Student: One phenylalanine near the start of the target chain has binder side chains gathered all around it. The target is the nickel-type superoxide dismutase maturation protease from an Acidobacteriota bacterium, and these are the sequences.

Target: MLIGLGLFRRVRVSGHSMSPLLNDGDEVLVNMKAYVKSAPQMGDLVLSRHPLKRDLHIIKKVERMEPDGRLHLHGINHLESTDSRSFGAVGVRSILGKVVSIVATKTS

Starting minibinder: QIEVDFRNRESIIRAARIIAEAHRNARPFGNFGARRLSEEQAELIIEVAEHLSEDEYDAFVRALERQ

How do they fit together?

Tutor: Every complex here is a model, and every binding outcome is a prediction drawn from such models, not a measurement. That phenylalanine is target F8, on a strand, and the binder's second and third helices pack against it. A short binder strand pairs with target V100, I102 and A104, while a binder loop rests near target L21. Each round is compared with the reference, meaning the best design so far.

Student: Is I45Y likely to hurt the interaction?

Tutor: Yes, it is predicted to hurt badly. Binder I45, in the second helix, packs against target F8 and L29. With tyrosine, the model finds no convincing way to place the binder. A larger ring with a polar tip probably cannot fit this greasy space.

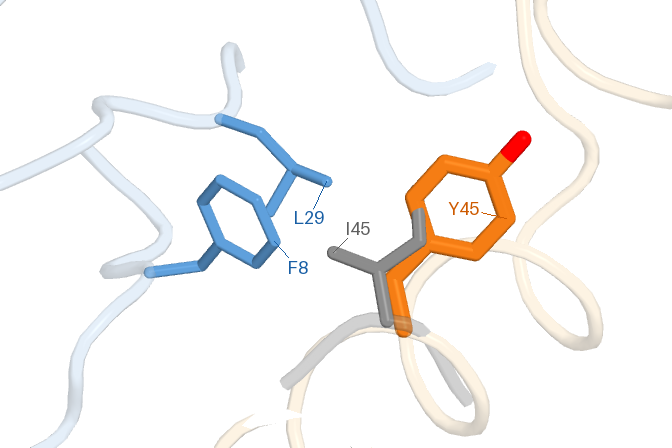
I45Y beside target F8 and L29, with the old side chain gray, the new one orange and target residues blue. Each close-up shows one of several predicted models, with close polar atoms joined by dashes; the text counts only contacts that most of the models share.

Student: Should I expect R35N to leave binding intact, or change it?

Tutor: Expect a change for the worse. R35, on the binder's strand, makes backbone hydrogen bonds with target V100 and I102, and asparagine keeps only the one to I102. Binder E65 gains a hydrogen bond to target N31, but binder F29 and E39 lose some packing. Asparagine tends to favor strands less than arginine does, which may loosen the pairing.

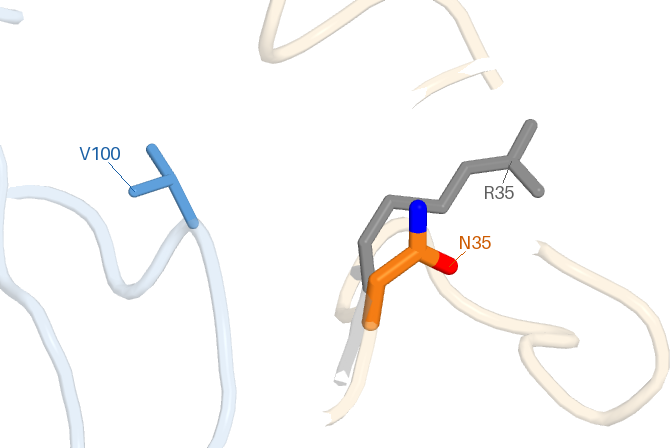
R35N near target V100.

Student: Does L37E/E54D make the association less stable?

Tutor: Yes, much less stable in the prediction. Binder L37 packs on target S101 and pairs through its backbone with target I102 and A104. Binder E54, in the third helix, forms a salt bridge with target K37. The variant has no reliable docked position. A charge replacing leucine could be costly, as could a shorter acid, and this round cannot separate them.

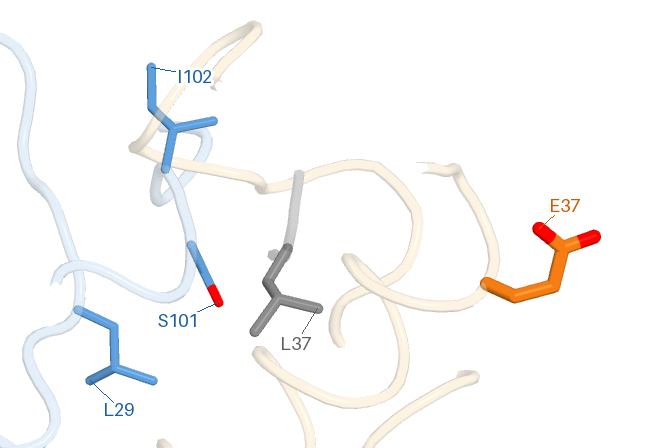
L37E, laid onto the earlier design's pose, with target L29, S101 and I102.

Student: Is A49W a stronger binder than the reference, or a weaker one?

Tutor: A far weaker one, by prediction. Binder A49, in the second helix, sets its methyl group against target F8. With tryptophan, no trustworthy complex emerges. The helix probably lies too close to the target here to admit a double ring.

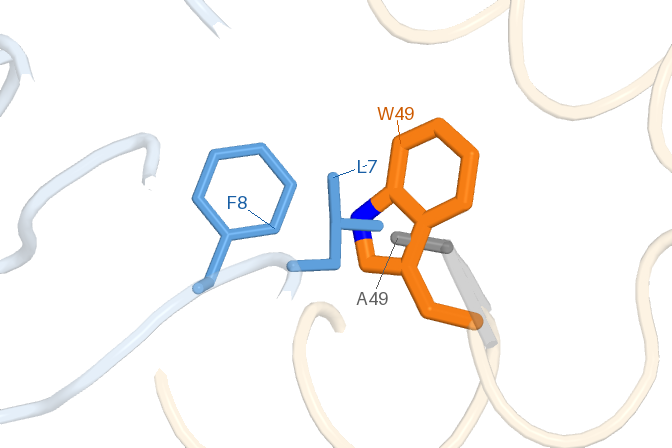
A49W beside target L7 and F8.

Student: Would L64M hurt the interaction?

Tutor: No, it is predicted to help, and it becomes the reference. Leucine and methionine both pack on target F8 from the binder's third helix, but the flexible, unbranched methionine may settle against the ring more comfortably. Elsewhere, binder E39 is no longer close to the like charge of target E27, and binder E50 loses contact with target L5.

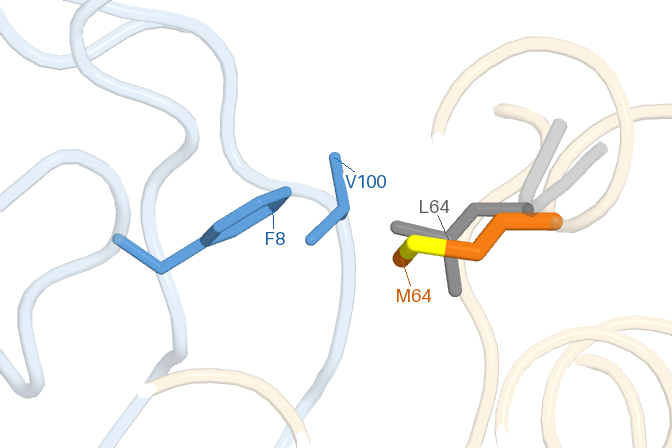
L64M with target F8 and V100.

Student: With M64 in place, does Y57Q leave binding intact or change it?

Tutor: It changes predicted binding for the worse. Y57, in the binder's third helix, packs on target L7, F8 and K33 and hydrogen-bonds to target N31. Glutamine keeps the L7 contact and hydrogen-bonds to K33, but does not reach F8. Binder V61 picks up target L7, while binder I46 loses target F8. A slim polar side chain seems a poor substitute for the ring's broad face.

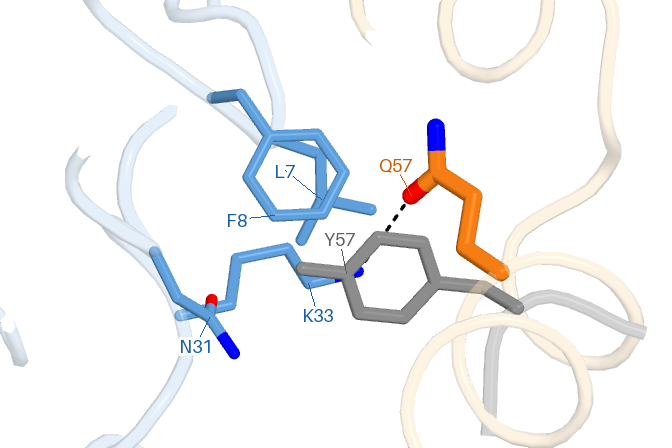
Y57Q among target L7, F8, N31 and K33.

Student: Does R35Q/E65D destabilize the association?

Tutor: Yes, the modelled association is less stable. Binder Q35 keeps both backbone bonds to target V100 and I102. At the end of the binder's third helix, however, D65 lacks the salt bridge E65 makes with target K98. The shorter acid's reach is a plausible cause, though neither mutation is tested alone.

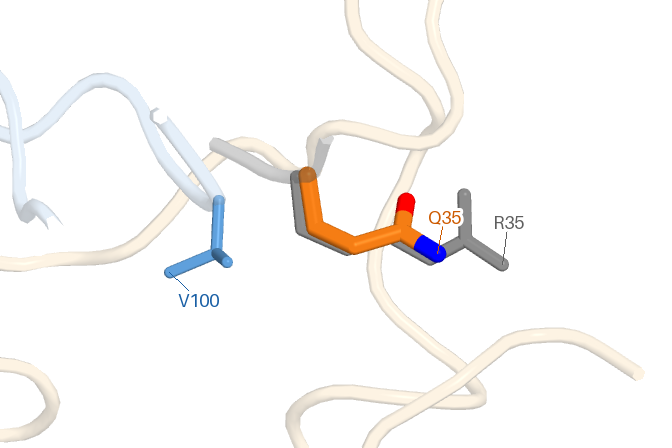
R35Q near target V100.

Student: Which describes H23R, a stronger binder or a weaker one?

Tutor: A weaker one, as computed. H23, in the binder's first helix, hydrogen-bonds to target S101 and the backbone of target V100. Arginine keeps the V100 bond and packs on that residue, but loses S101. Binder R35 gains a backbone bond to target S101, while the bridge from binder E65 to target K98 disappears. A long, charged side chain may suit this spot less than a compact ring.

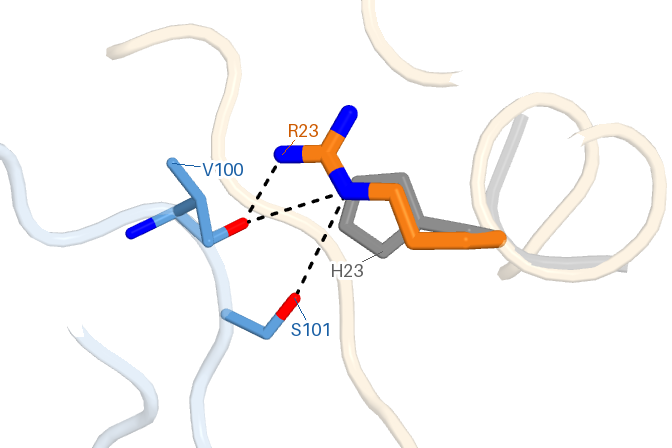
H23R beside target V100 and S101.

Student: Is Y57V likely to harm the interaction?

Tutor: Yes, the predicted harm is severe. Where binder Y57 spans target L7, F8, N31 and K33, valine leaves the binder with no dependable placement. It is hydrophobic, but probably too short to cover that surface, and its early branching is awkward in a helix.

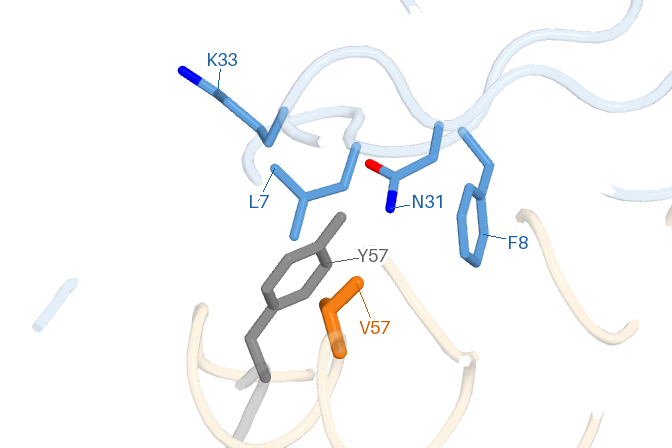
Y57V with target L7, F8, N31 and K33.

Student: Should I expect H23I to preserve binding, or alter it?

Tutor: Expect it to alter binding for the worse. Isoleucine cannot make histidine's hydrogen bonds to target V100 and S101, and it finds no lasting contact in their place. The binder's loop suffers too, with F29 leaving target L21 and L22, and F32 leaving target K61. Binder position 23 may help hold that region against the target.

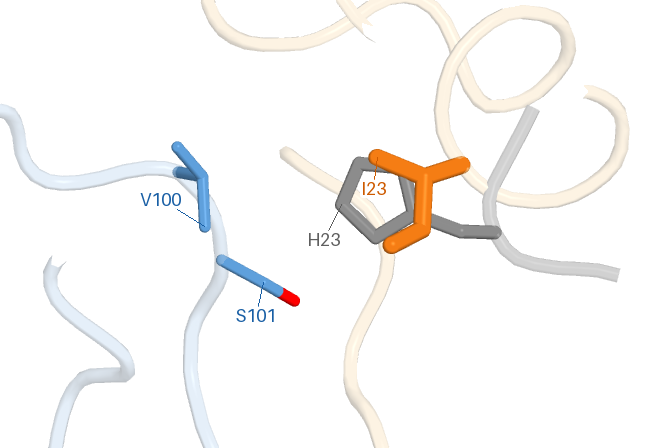
H23I beside target V100 and S101.

Student: Does H23I/M64L make the association less stable?

Tutor: Yes, far less stable in the model. Binder I23 again has no steady partner, while the restored L64 still packs on target F8. Binder R35 loses its backbone bond to target V100, and binder E39 again sits near target E27. The drop exceeds that of H23I alone, consistent with methionine being preferable at 64.

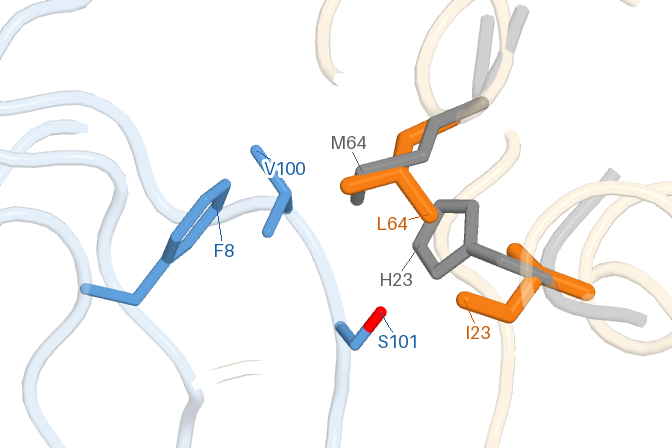
M64L and H23I with target F8, V100 and S101.

Student: Is M64H stronger or weaker than the reference?

Tutor: It is predicted to bind much more weakly. Binder M64 packs on target F8, whereas histidine makes no consistent target contact, and the neighboring E65 loses its bridge to target K98. This position appears to need a nonpolar side chain, and histidine is both more polar and stiffer.

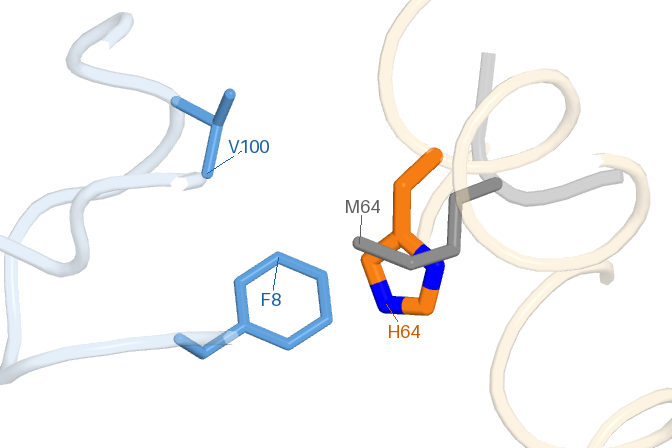
M64H with target F8 and V100.

Student: Would L37S hurt the interaction?

Tutor: Yes, it is predicted to hurt greatly, leaving no credible bound arrangement. Serine could in principle make the same backbone bonds to target I102 and A104, but it lacks the bulk that binder L37 packs against target S101. That bulk may keep the binder's strand seated, which would also fit the earlier variant with glutamate here.

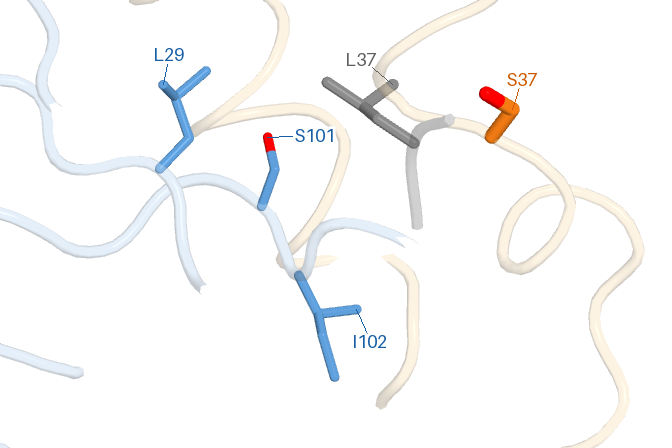
L37S, laid onto the earlier design's pose, with target L29, S101 and I102.

Student: Does F32L leave binding as it is, or change it?

Tutor: It changes it for the worse, according to the model. F32, in the binder's loop, packs on target L21, L45 and K61. Leucine keeps L21 and K61 but misses L45, and binder R36 loses its packing on target I102. The ring's extra reach seems to matter in this hollow.

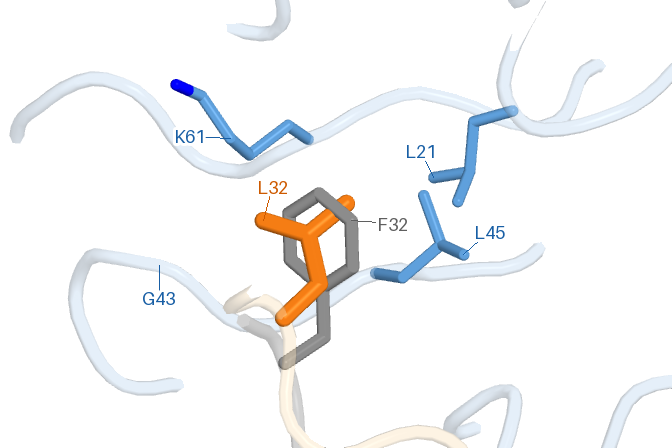
F32L among target L21, G43, L45 and K61.

Student: Does Y57F make the association less stable?

Tutor: No, it is predicted to become more stable, so Y57F joins L64M in the reference. Phenylalanine keeps the packing on target L7, F8 and K33 and gives up the hydrogen bond to target N31. Binder E50 gains a bond to the backbone of target L7. Taken with the glutamine and valine results, this suggests that the ring matters and the hydroxyl is dispensable.

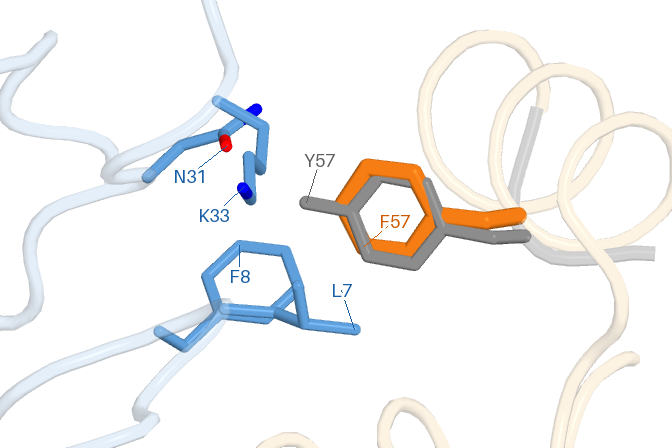
Y57F among target L7, F8, N31 and K33.

Student: Which better describes H23I/F57Q, stronger or weaker?

Tutor: Far weaker, in the prediction. Binder I23 loses the bond to the backbone of target V100, and binder Q57 keeps target L7 but not F8 or K33. Binder F32, I46 and E50 also shed contacts. Both substitutions fare poorly alone on the previous reference, so both may contribute.

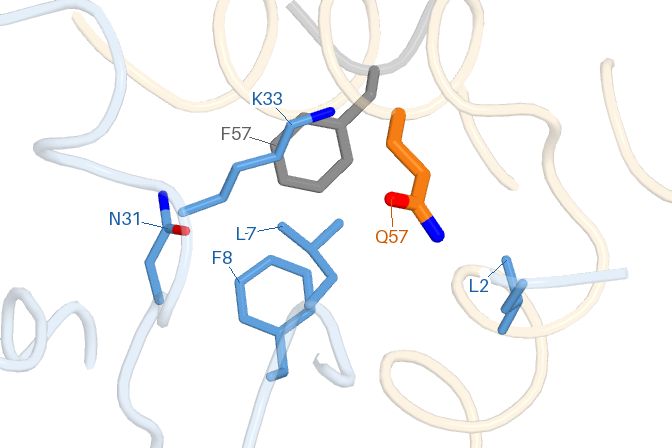
F57Q with target L2, L7, F8, N31 and K33.

Student: Is H23I alone likely to hurt, now that the reference has F57?

Tutor: Yes, and the predicted loss is large. Histidine's bond to the backbone of target V100 goes, with nothing replacing it, and binder R35 loses its own backbone bond to that residue. The improvement at 57 evidently does not make up for loosening this edge of the interface.

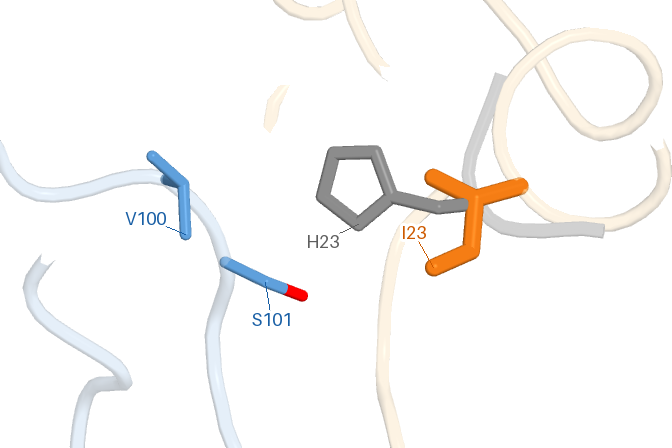
H23I next to target V100 and S101.

Student: Should I expect H23F/E40R to leave binding intact, or change it?

Tutor: Expect a change for the better, and both mutations are kept. Binder F23 trades the hydrogen bond for packing on target V100, so a flat ring may reach a surface that isoleucine misses. Position 40, in the binder's second helix, has no steady target contact as either glutamate or arginine, so contacts do not explain any effect it has. Binder A42 gains packing on target L29. Since the mutations arrive together, neither can be given the credit.

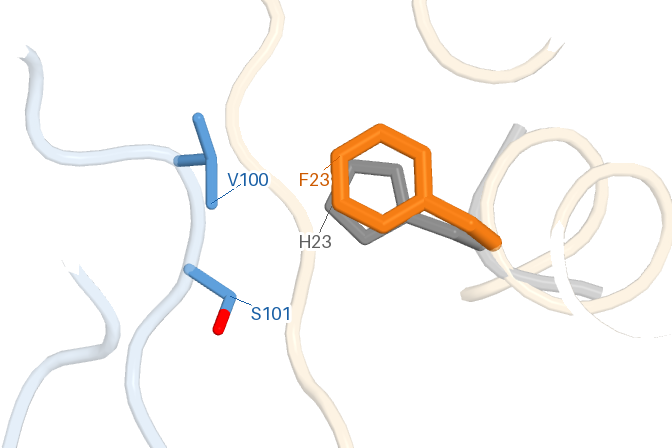
H23F beside target V100 and S101.

Student: Which design is best overall?

Tutor: The one carrying H23F/E40R/Y57F/L64M. It is predicted to bind far better than the starting design, and its modelled interface is a confident one.

Final minibinder: QIEVDFRNRESIIRAARIIAEAFRNARPFGNFGARRLSERQAELIIEVAEHLSEDEFDAFVRAMERQ

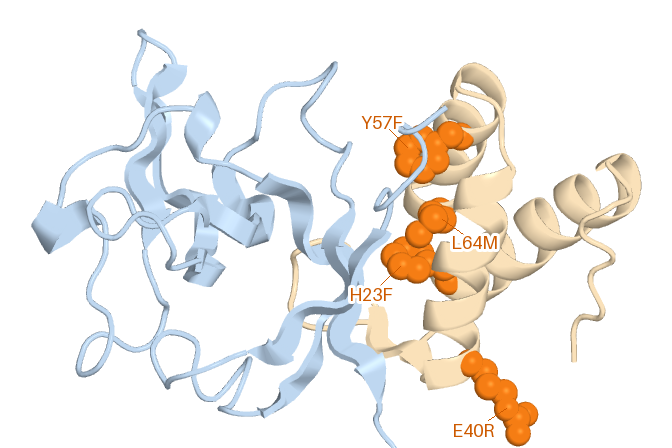
The whole final complex, with the target pale blue, the binder pale orange and side chains that differ from the start as orange spheres.

Student: So what does this target want from a binder?

Tutor: The predictions favor a close, nonpolar fit around target F8. On the binder, that means isoleucine at 45, a small residue at 49, phenylalanine at 57 and methionine at 64, with I46 and F60 also touching the ring.

They also favor intact backbone pairing with target V100, I102 and A104, with binder R35 and L37 retained. Binder F32 suits the hollow by target L21 and L45. At binder position 23 they lean toward a ring, either histidine for hydrogen bonding or phenylalanine for packing, the latter seen only alongside R40. Binder acids form salt bridges with target R10, K37 and K98, though their individual worth is not isolated.

On the binder, the predictions argue against large aromatics at 45 and 49, giving up the ring at 32 or 57, isoleucine or arginine at 23, asparagine at 35, and polar replacements at 37 or 64.